Researcher: The target is a BolA-like protein, and the binder is an 81-residue minibinder.

Target sequence: MSARTDAEAEQNQITSGVTPDTLTSSLKEKLEATHVEIMDLSGGCGQMYEAIIVSPQFAKKTTLARHRLVNAALKQEIAAIHAWTPKCHTPEEWEKKKAAS

Starting binder: SNNLLPPNSPEYRAYVATLLRFMKKSIEEIVLESEEDVDEDQVMALVEEQLKQKKQVDPKTRKRMLKKLRKYFREVKKRKN

Co-folded model of the target and the binder:
């Protein structure tokens, strides 16, 4: 039985491309994000993203510190796309935001 | 590749305008969503760091963008108060 090396090779060959799935995976892995919404604002061309990011790692951080944390975690991805802007919430803030709507 | 647009082209101008719009969104989120006063120089340092990653933006254009974004930061902060 052959190993699963083909899937790993395909993932390595995709490293230059940024997609909503790669962004979501990076955010979950690097920031322990519990909820991620990625909006492609370039009409599906994958160049301009707005994101809602919910993570417990944002607790007790200013909005500026949260943006720095995201930008550091996604430095390579952000450099590869045209534009990026995050909205960063703790799980508690996100639950309150949903209740207030 | 298509990472280097001709200077002064309509495509380059559109790219710069889009990038500027997104950076303004980040400034709005940082200033308007924060309960605390936000330091102008710290916000501008974050913005400058992100703009330096954009290889298509020449240093002269980046300097002009940073000047506009600092003015925008001040306008948003004044509006909040």
């Amino acid at each position: 039985m052959s190993a699963r090396t083909d899937a790993e090779a395909e993932q390595n060959q995709i490293t230059s491309g940024v997609t909503p799935d790669t962004l979501t995976s990076s955010l979950k892995e690097k920031l322990e994000a519990t909820h991620v919404e990625i909006m492609d604002l370039s009409g599906g061309c994958g160049q301009m993203y707005e994101a809602i990011i919910v993570s417990p790692q944002f607790a007790k951080k200013t909005t500026l510190a949260r943006h720095r944390l995201v930008n550091a975690a996604l430095k390579q991805e952000i450099a590869a796309i045209h534009a990026w802007t995050p909205k960063c919430h703790t799980p508690e803030e996100w639950e309150k935001k949903k209740a207030a709507s | 590749s298509n990472n280097l647009l001709p200077p002064n082209s309509p495509e380059y101008r559109a790219y710069v305008a889009t990038l500027l719009r997104f950076m303004k969104k980040s400034i709005e989120e940082i200033v308007l969503e924060s309960e605390e006063d936000v330091d102008e120089d710290q916000v501008m340092a974050l913005v400058e760091e992100q703009l330096k990653q954009k290889k298509q933006v020449d240093p002269k254009t980046r300097k002009r963008m940073l000047k506009k974004l600092r003015k925008y930061f001040r306008e948003v902060k004044k509006r909040k108060n």

Where do they meet?

Modeller: The binder's first helix lies across the target's strands, including Met48 and Ala83 to Lys87. Its second helix faces the target's helices around Leu64, Arg68 and Ile78. All structures and outcomes here are computed predictions, with no assay behind them.

Researcher: What does Y15L do? Binder Tyr15, in the first helix, rests against target His82.

Modeller: The mutant ranks about level with the start, which remains the running best. Leucine also meets His82, so that contact may not require a ring.

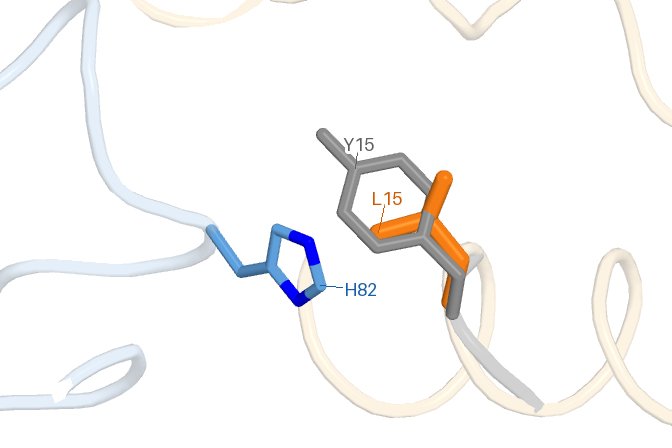
Y15L beside target His82, with the old side chain gray, the new one orange and target residues blue. Each close-up shows one of several predicted models, with close polar atoms joined by dashes; the text follows the consensus of the predictions, so the two can differ.

Researcher: And S26L, A45E and K54W together? Binder Ser26 hydrogen-bonds to target Thr85, Ala45 has no steady partner, and loop residue Lys54 bonds to the target backbone at Ile78 and Ile81.

Modeller: This is predicted to bind worse. Leu26 trades the hydrogen bond for contact with target His67, Glu45 grazes target Arg68, and Trp54 keeps the backbone bonds while adding packing. The lost bond may matter, but no mutation is isolated.

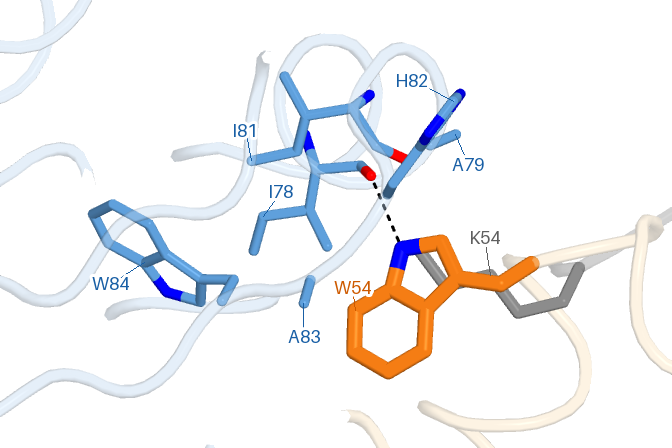
K54W with target Ile78, Ile81, His82 and Trp84.

Researcher: What about S26T, at that same first-helix serine bonded to target Thr85?

Modeller: The calculation favors it, and it becomes the running best. Threonine keeps the bond, and its extra methyl may help hold the hydroxyl in position.

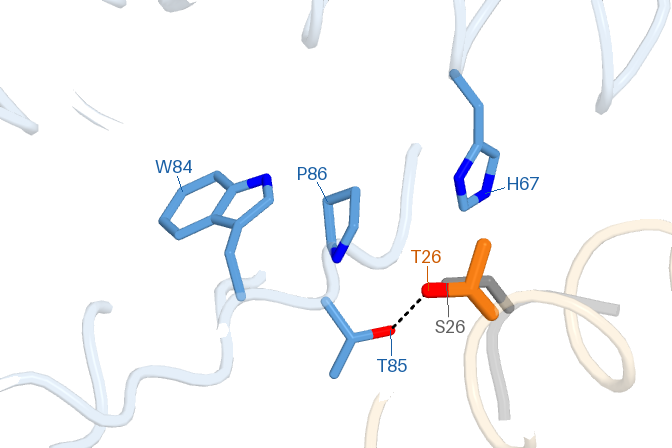
S26T with target His67, Trp84, Thr85 and Pro86.

Researcher: Binder Ile30, in the first helix, nestles against target Thr63, Leu64 and His67. How does I30T fare?

Modeller: It ranks far worse. Threonine has the same neighbors, but binder Thr26 loses its bond to target Thr85. A smaller, polar side chain probably suits this patch poorly.

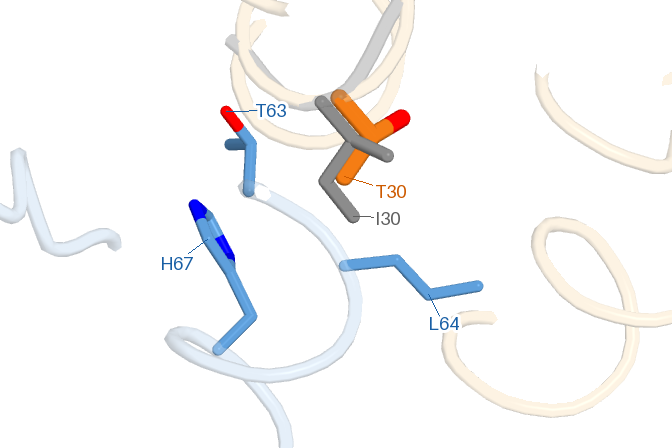
I30T with target Thr63, Leu64 and His67.

Researcher: K54I replaces the lysine bonded to the target backbone at Ile78 and Ile81. What follows?

Modeller: Predicted binding is much worse. Isoleucine touches target His82, the backbone bonds vanish and the binder shifts. Lysine's amine probably anchors this loop, which a hydrocarbon side chain cannot do.

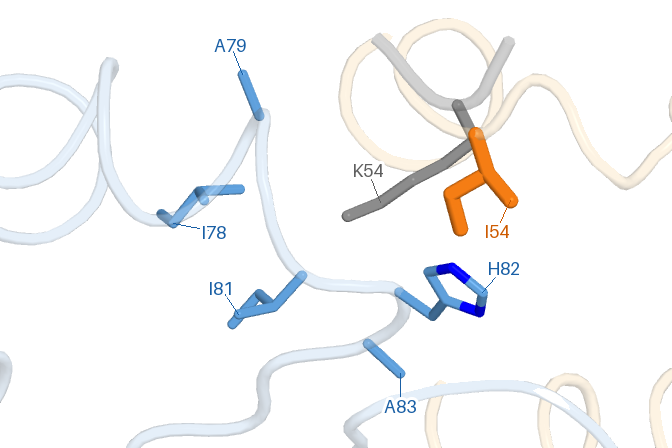
K54I with target Ile78, Ile81 and His82.

Researcher: And T18W, where the binder's first helix touches target Met48?

Modeller: It is strongly disfavored by the calculation. Tryptophan still meets Met48, but binder Gln50 loses contact with target Ile78 and Trp84. The bulky ring may disturb how the binder sits.

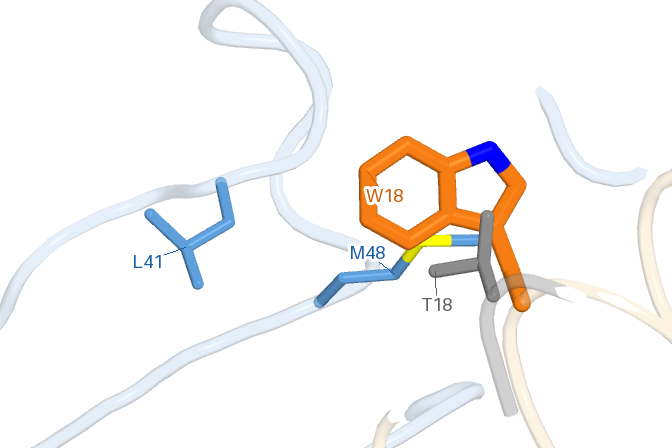
T18W with target Leu41 and Met48.

Researcher: Take F22Q, E29K and E36Y. In the binder's first helix, Phe22 covers a patch including target Leu41, Met48 and Ala83 to Thr85, and Glu29 meets target Lys87. Binder loop residue Glu36 brushes target Thr62.

Modeller: The mutant ranks far worse, and the model cannot place it reliably. Losing the ring and putting a positive charge near Lys87 are both plausible causes, but cannot be separated.

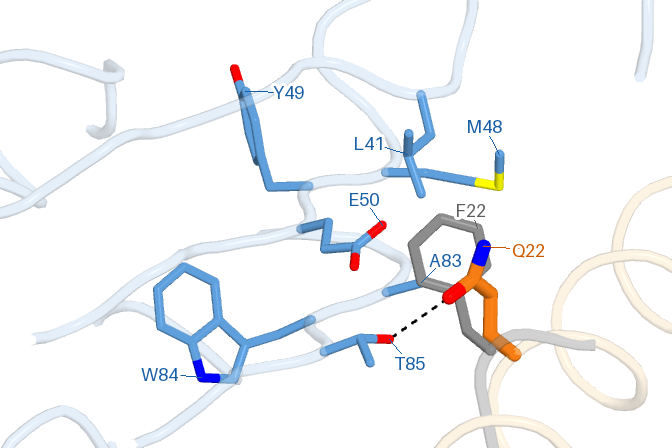
F22Q with target Leu41, Met48 and Ala83 to Thr85.

Researcher: What if E29V alone replaces the glutamate against target Lys87?

Modeller: By the model, it is much less likely to bind. Valine touches target His67 and Lys87, while binder Lys25 loses its salt bridge to target Glu50. A longer, polar side chain may fit better here, and valine is also a poor helix former.

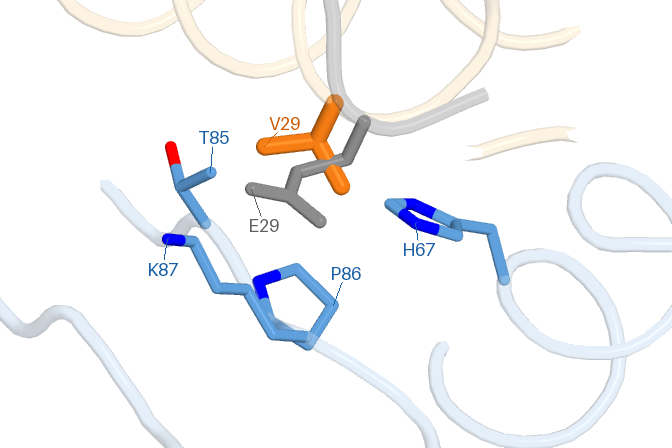
E29V with target His67 and Lys87.

Researcher: Binder Gln42, in the second helix, only skims target Leu64 and Arg68. What does Q42G do?

Modeller: It is predicted to bind better, and joins S26T in the running best. Contact there stays light, while binder Ser34 gains a hydrogen bond to target Thr63 and binder Gln50 loses one to target Trp84. Removing the side chain may let the binder settle differently.

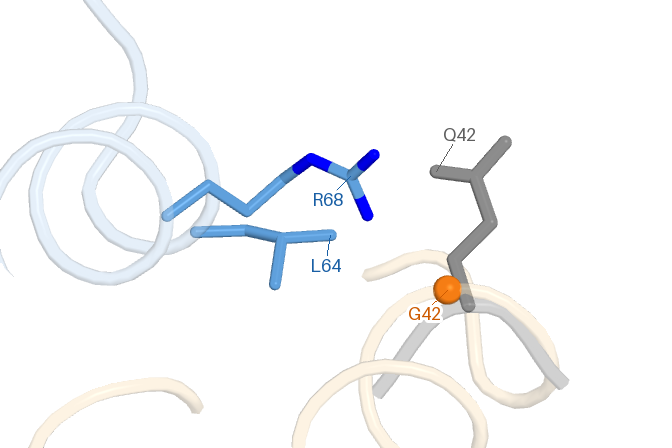
Q42G with target Leu64 and Arg68.

Researcher: And L19S, at a first-helix leucine that just reaches target His82?

Modeller: That ranks far worse. Serine gains a hydrogen bond to His82, but binder Phe22 loses contact with target Trp84 and Thr85. The leucine may support the helix that presents Phe22.

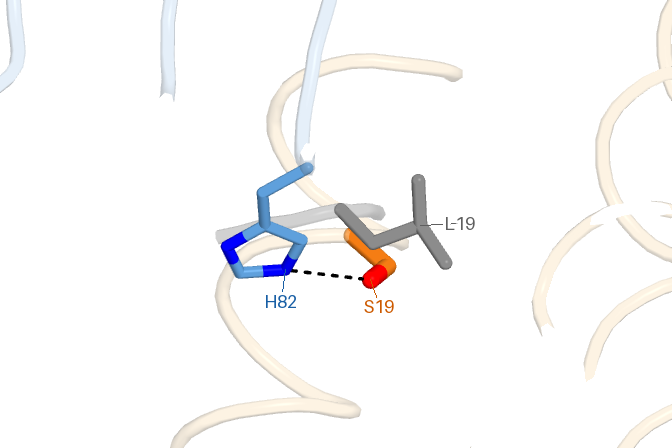
L19S with target His82.

Researcher: D37E changes a binder loop residue with no lasting target contact. Does it matter?

Modeller: The ranking is essentially unchanged, so Asp37 stays. Glutamate keeps the charge and likewise finds no steady partner.

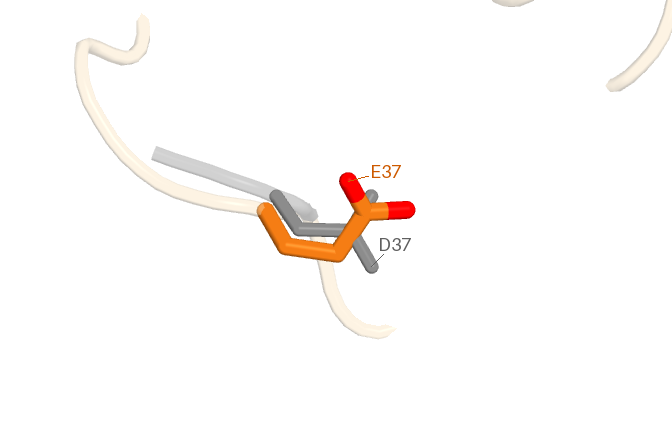
D37E, with no target residue near enough to draw.

Researcher: Consider T26S, G42D and Q53G. Binder Thr26 bonds to target Thr85, and Gly42 skims target Leu64 and Arg68. Gln53, in the binder's second helix, bonds to the backbone of target Lys75 and touches Ala79.

Modeller: The calculation strongly disfavors them. Ser26 still bonds to Thr85 and Asp42 gains a salt bridge to Arg68, but Gly53 loses the Lys75 bond. Undoing both earlier gains while trimming Gln53 probably outweighs the new bridge, though each share is unknown.

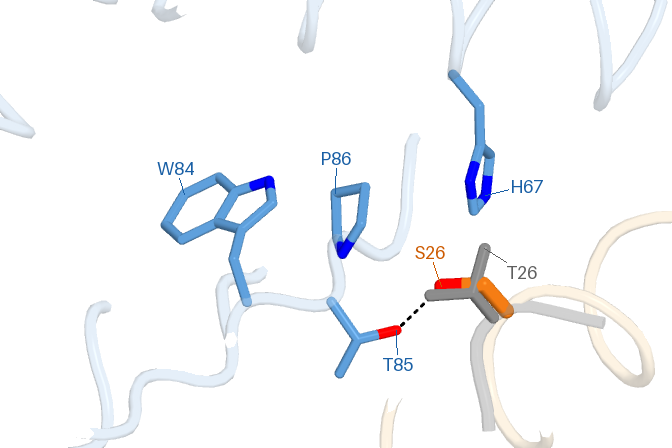
T26S with target His67, Trp84, Thr85 and Pro86.

Researcher: What about L46V? This second-helix leucine lies against target Leu64, His67 and Arg68.

Modeller: It is predicted to bind worse. Valine misses His67, and binder Val43 parts from Leu64, suggesting that leucine's reach is useful.

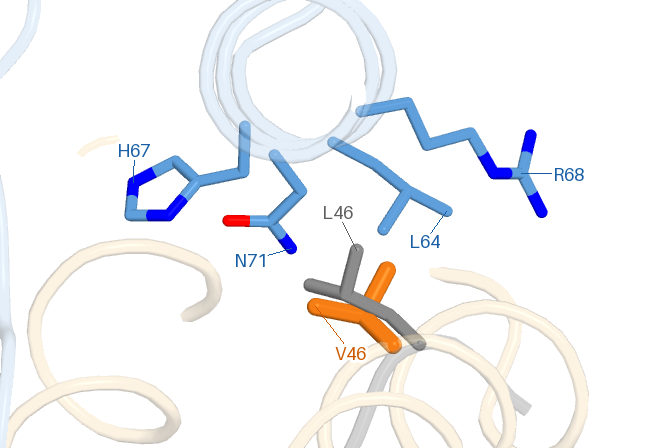
L46V with target Leu64, His67, Arg68 and Asn71.

Researcher: And I30V, at the isoleucine against target Thr63, Leu64 and His67?

Modeller: The mutant ranks worse. Valine keeps those partners, but binder Ser34 loses its bond to Thr63. The shorter side chain may fill the space less well.

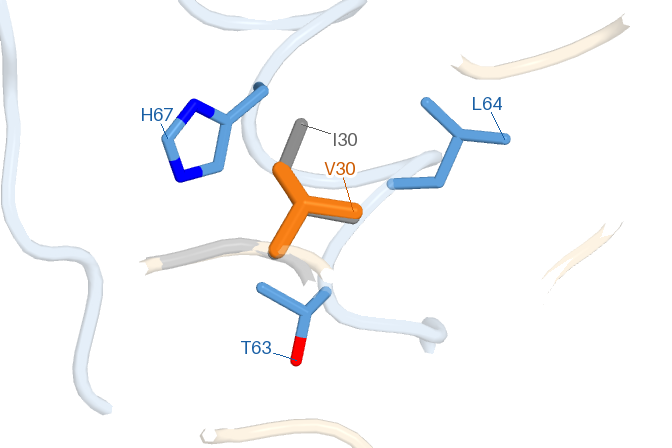
I30V with target Thr63, Leu64 and His67.

Researcher: Suppose that same I30V comes with Y15A and E29Q. Binder Tyr15 touches target His82 and bonds to it through the backbone, while Glu29 meets target Lys87.

Modeller: Predicted binding is about the same, and the running best stands. Ala15 keeps the backbone bond, Gln29 and Val30 keep their partners, and binder Gln50 regains its bond to target Trp84. Something apparently offsets valine's cost, but the contacts do not say which mutation.

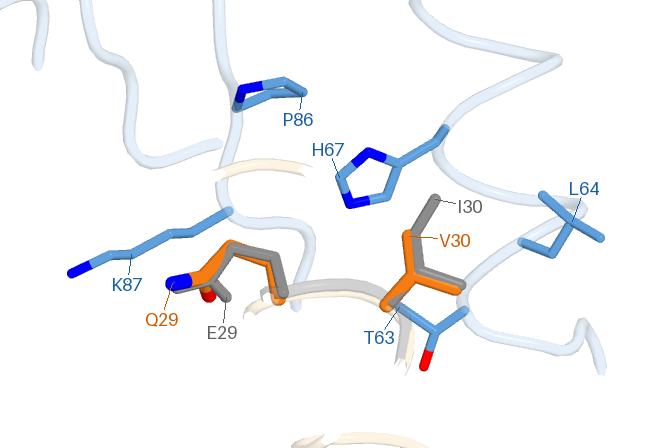
I30V and E29Q with target Thr63, Leu64, His67 and Lys87.

Researcher: How does L19I fare, at the leucine grazing target His82?

Modeller: It is less likely to bind, by the model. Isoleucine still grazes His82, but binder Tyr15 loses its backbone bond to that residue and Thr18 its contact. Given L19S, both leucine's shape and its hydrophobicity may help position its neighbors.

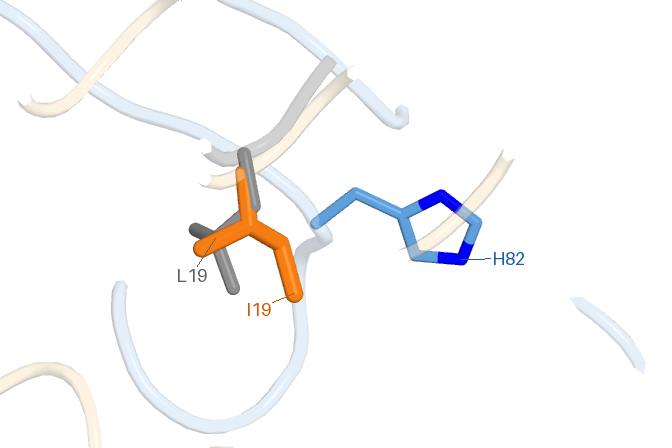
L19I with target His82.

Researcher: What of T18I, E35K and Q56L? Binder Thr18 touches target Met48 and His82, while binder loop residues Glu35 and Gln56 have no steady target contact.

Modeller: The mutant ranks better, and all three enter the running best. Ile18 lies against Met48, Leu56 brushes His82, and Lys35 has no steady partner. Target Thr63 now bonds to the backbone of binder Ile30 instead of to Ser34. A moderately sized hydrophobic residue may suit Met48, but the credit belongs to the set.

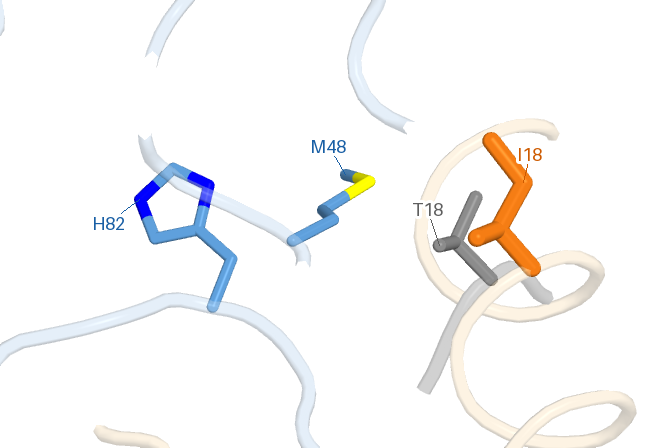
T18I with target Met48 and His82.

Researcher: And I18W, F22I and K54R? Binder Ile18 meets target Met48, Phe22 covers its patch on the target's strands, and Lys54 bonds to the target backbone at Ile78 and Ile81.

Modeller: This is predicted to bind far worse. Trp18 keeps Met48, Ile22 reaches only target Ala83 and Thr85, and Arg54 bonds to target Ile78 and His82. Reduced coverage is a likely cause, though tryptophan at position 18 was already disfavored alone.

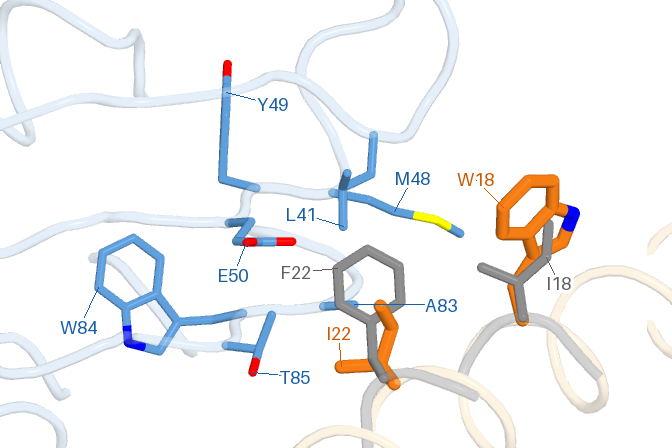
F22I and I18W with target Leu41, Met48 and Ala83 to Thr85.

Researcher: What does F22Y do alone? The phenylalanine contacts target Leu41, Met48, Ala83, Trp84 and Thr85.

Modeller: It is heavily disfavored by the calculation. Tyrosine loses Trp84 and Thr85, and binder Thr26 loses its bond to Thr85. The patch probably cannot accommodate the hydroxyl without displacing the ring.

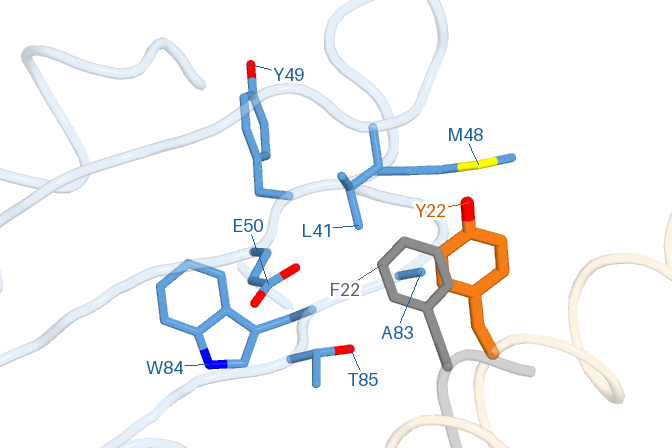
F22Y with target Leu41, Met48 and Ala83 to Thr85.

Researcher: Which design is best overall?

Modeller: The one carrying T18I, S26T, E35K, Q42G and Q56L. It ranks far better than the start, and its interface is confidently predicted.

Final binder: SNNLLPPNSPEYRAYVAILLRFMKKTIEEIVLESKEDVDEDGVMALVEEQLKQKKLVDPKTRKRMLKKLRKYFREVKKRKN

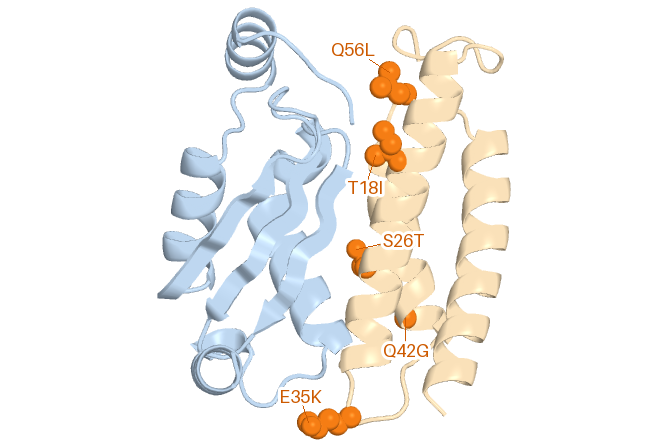
The final complex, with the target pale blue, the binder pale orange and the changed side chains as orange spheres.

Researcher: So what does this target want from a binder?

Modeller: The predictions favor phenylalanine at binder position 22, over target Leu41, Met48 and Ala83 to Thr85, and threonine at 26, bonded to Thr85. They favor binder Ile30 and Leu46 against target Leu64 and His67, and a hydrogen-bond donor such as lysine at 54 for the target backbone at Ile78 and Ile81.

Around these, they favor leucine at 19, glycine over glutamine at 42, and probably a long polar side chain at 29. The best design also pairs binder Lys25 with target Glu50 and binder Ile18 with target Met48, though neither contribution is isolated.

The predictions argue against tryptophan at 18, tyrosine at 22, valine at 29, isoleucine at 54, and shrinking the hydrophobic residues at 19, 30 or 46. In these models, a new hydrogen bond or salt bridge does not ensure a gain when established contacts are lost along with it.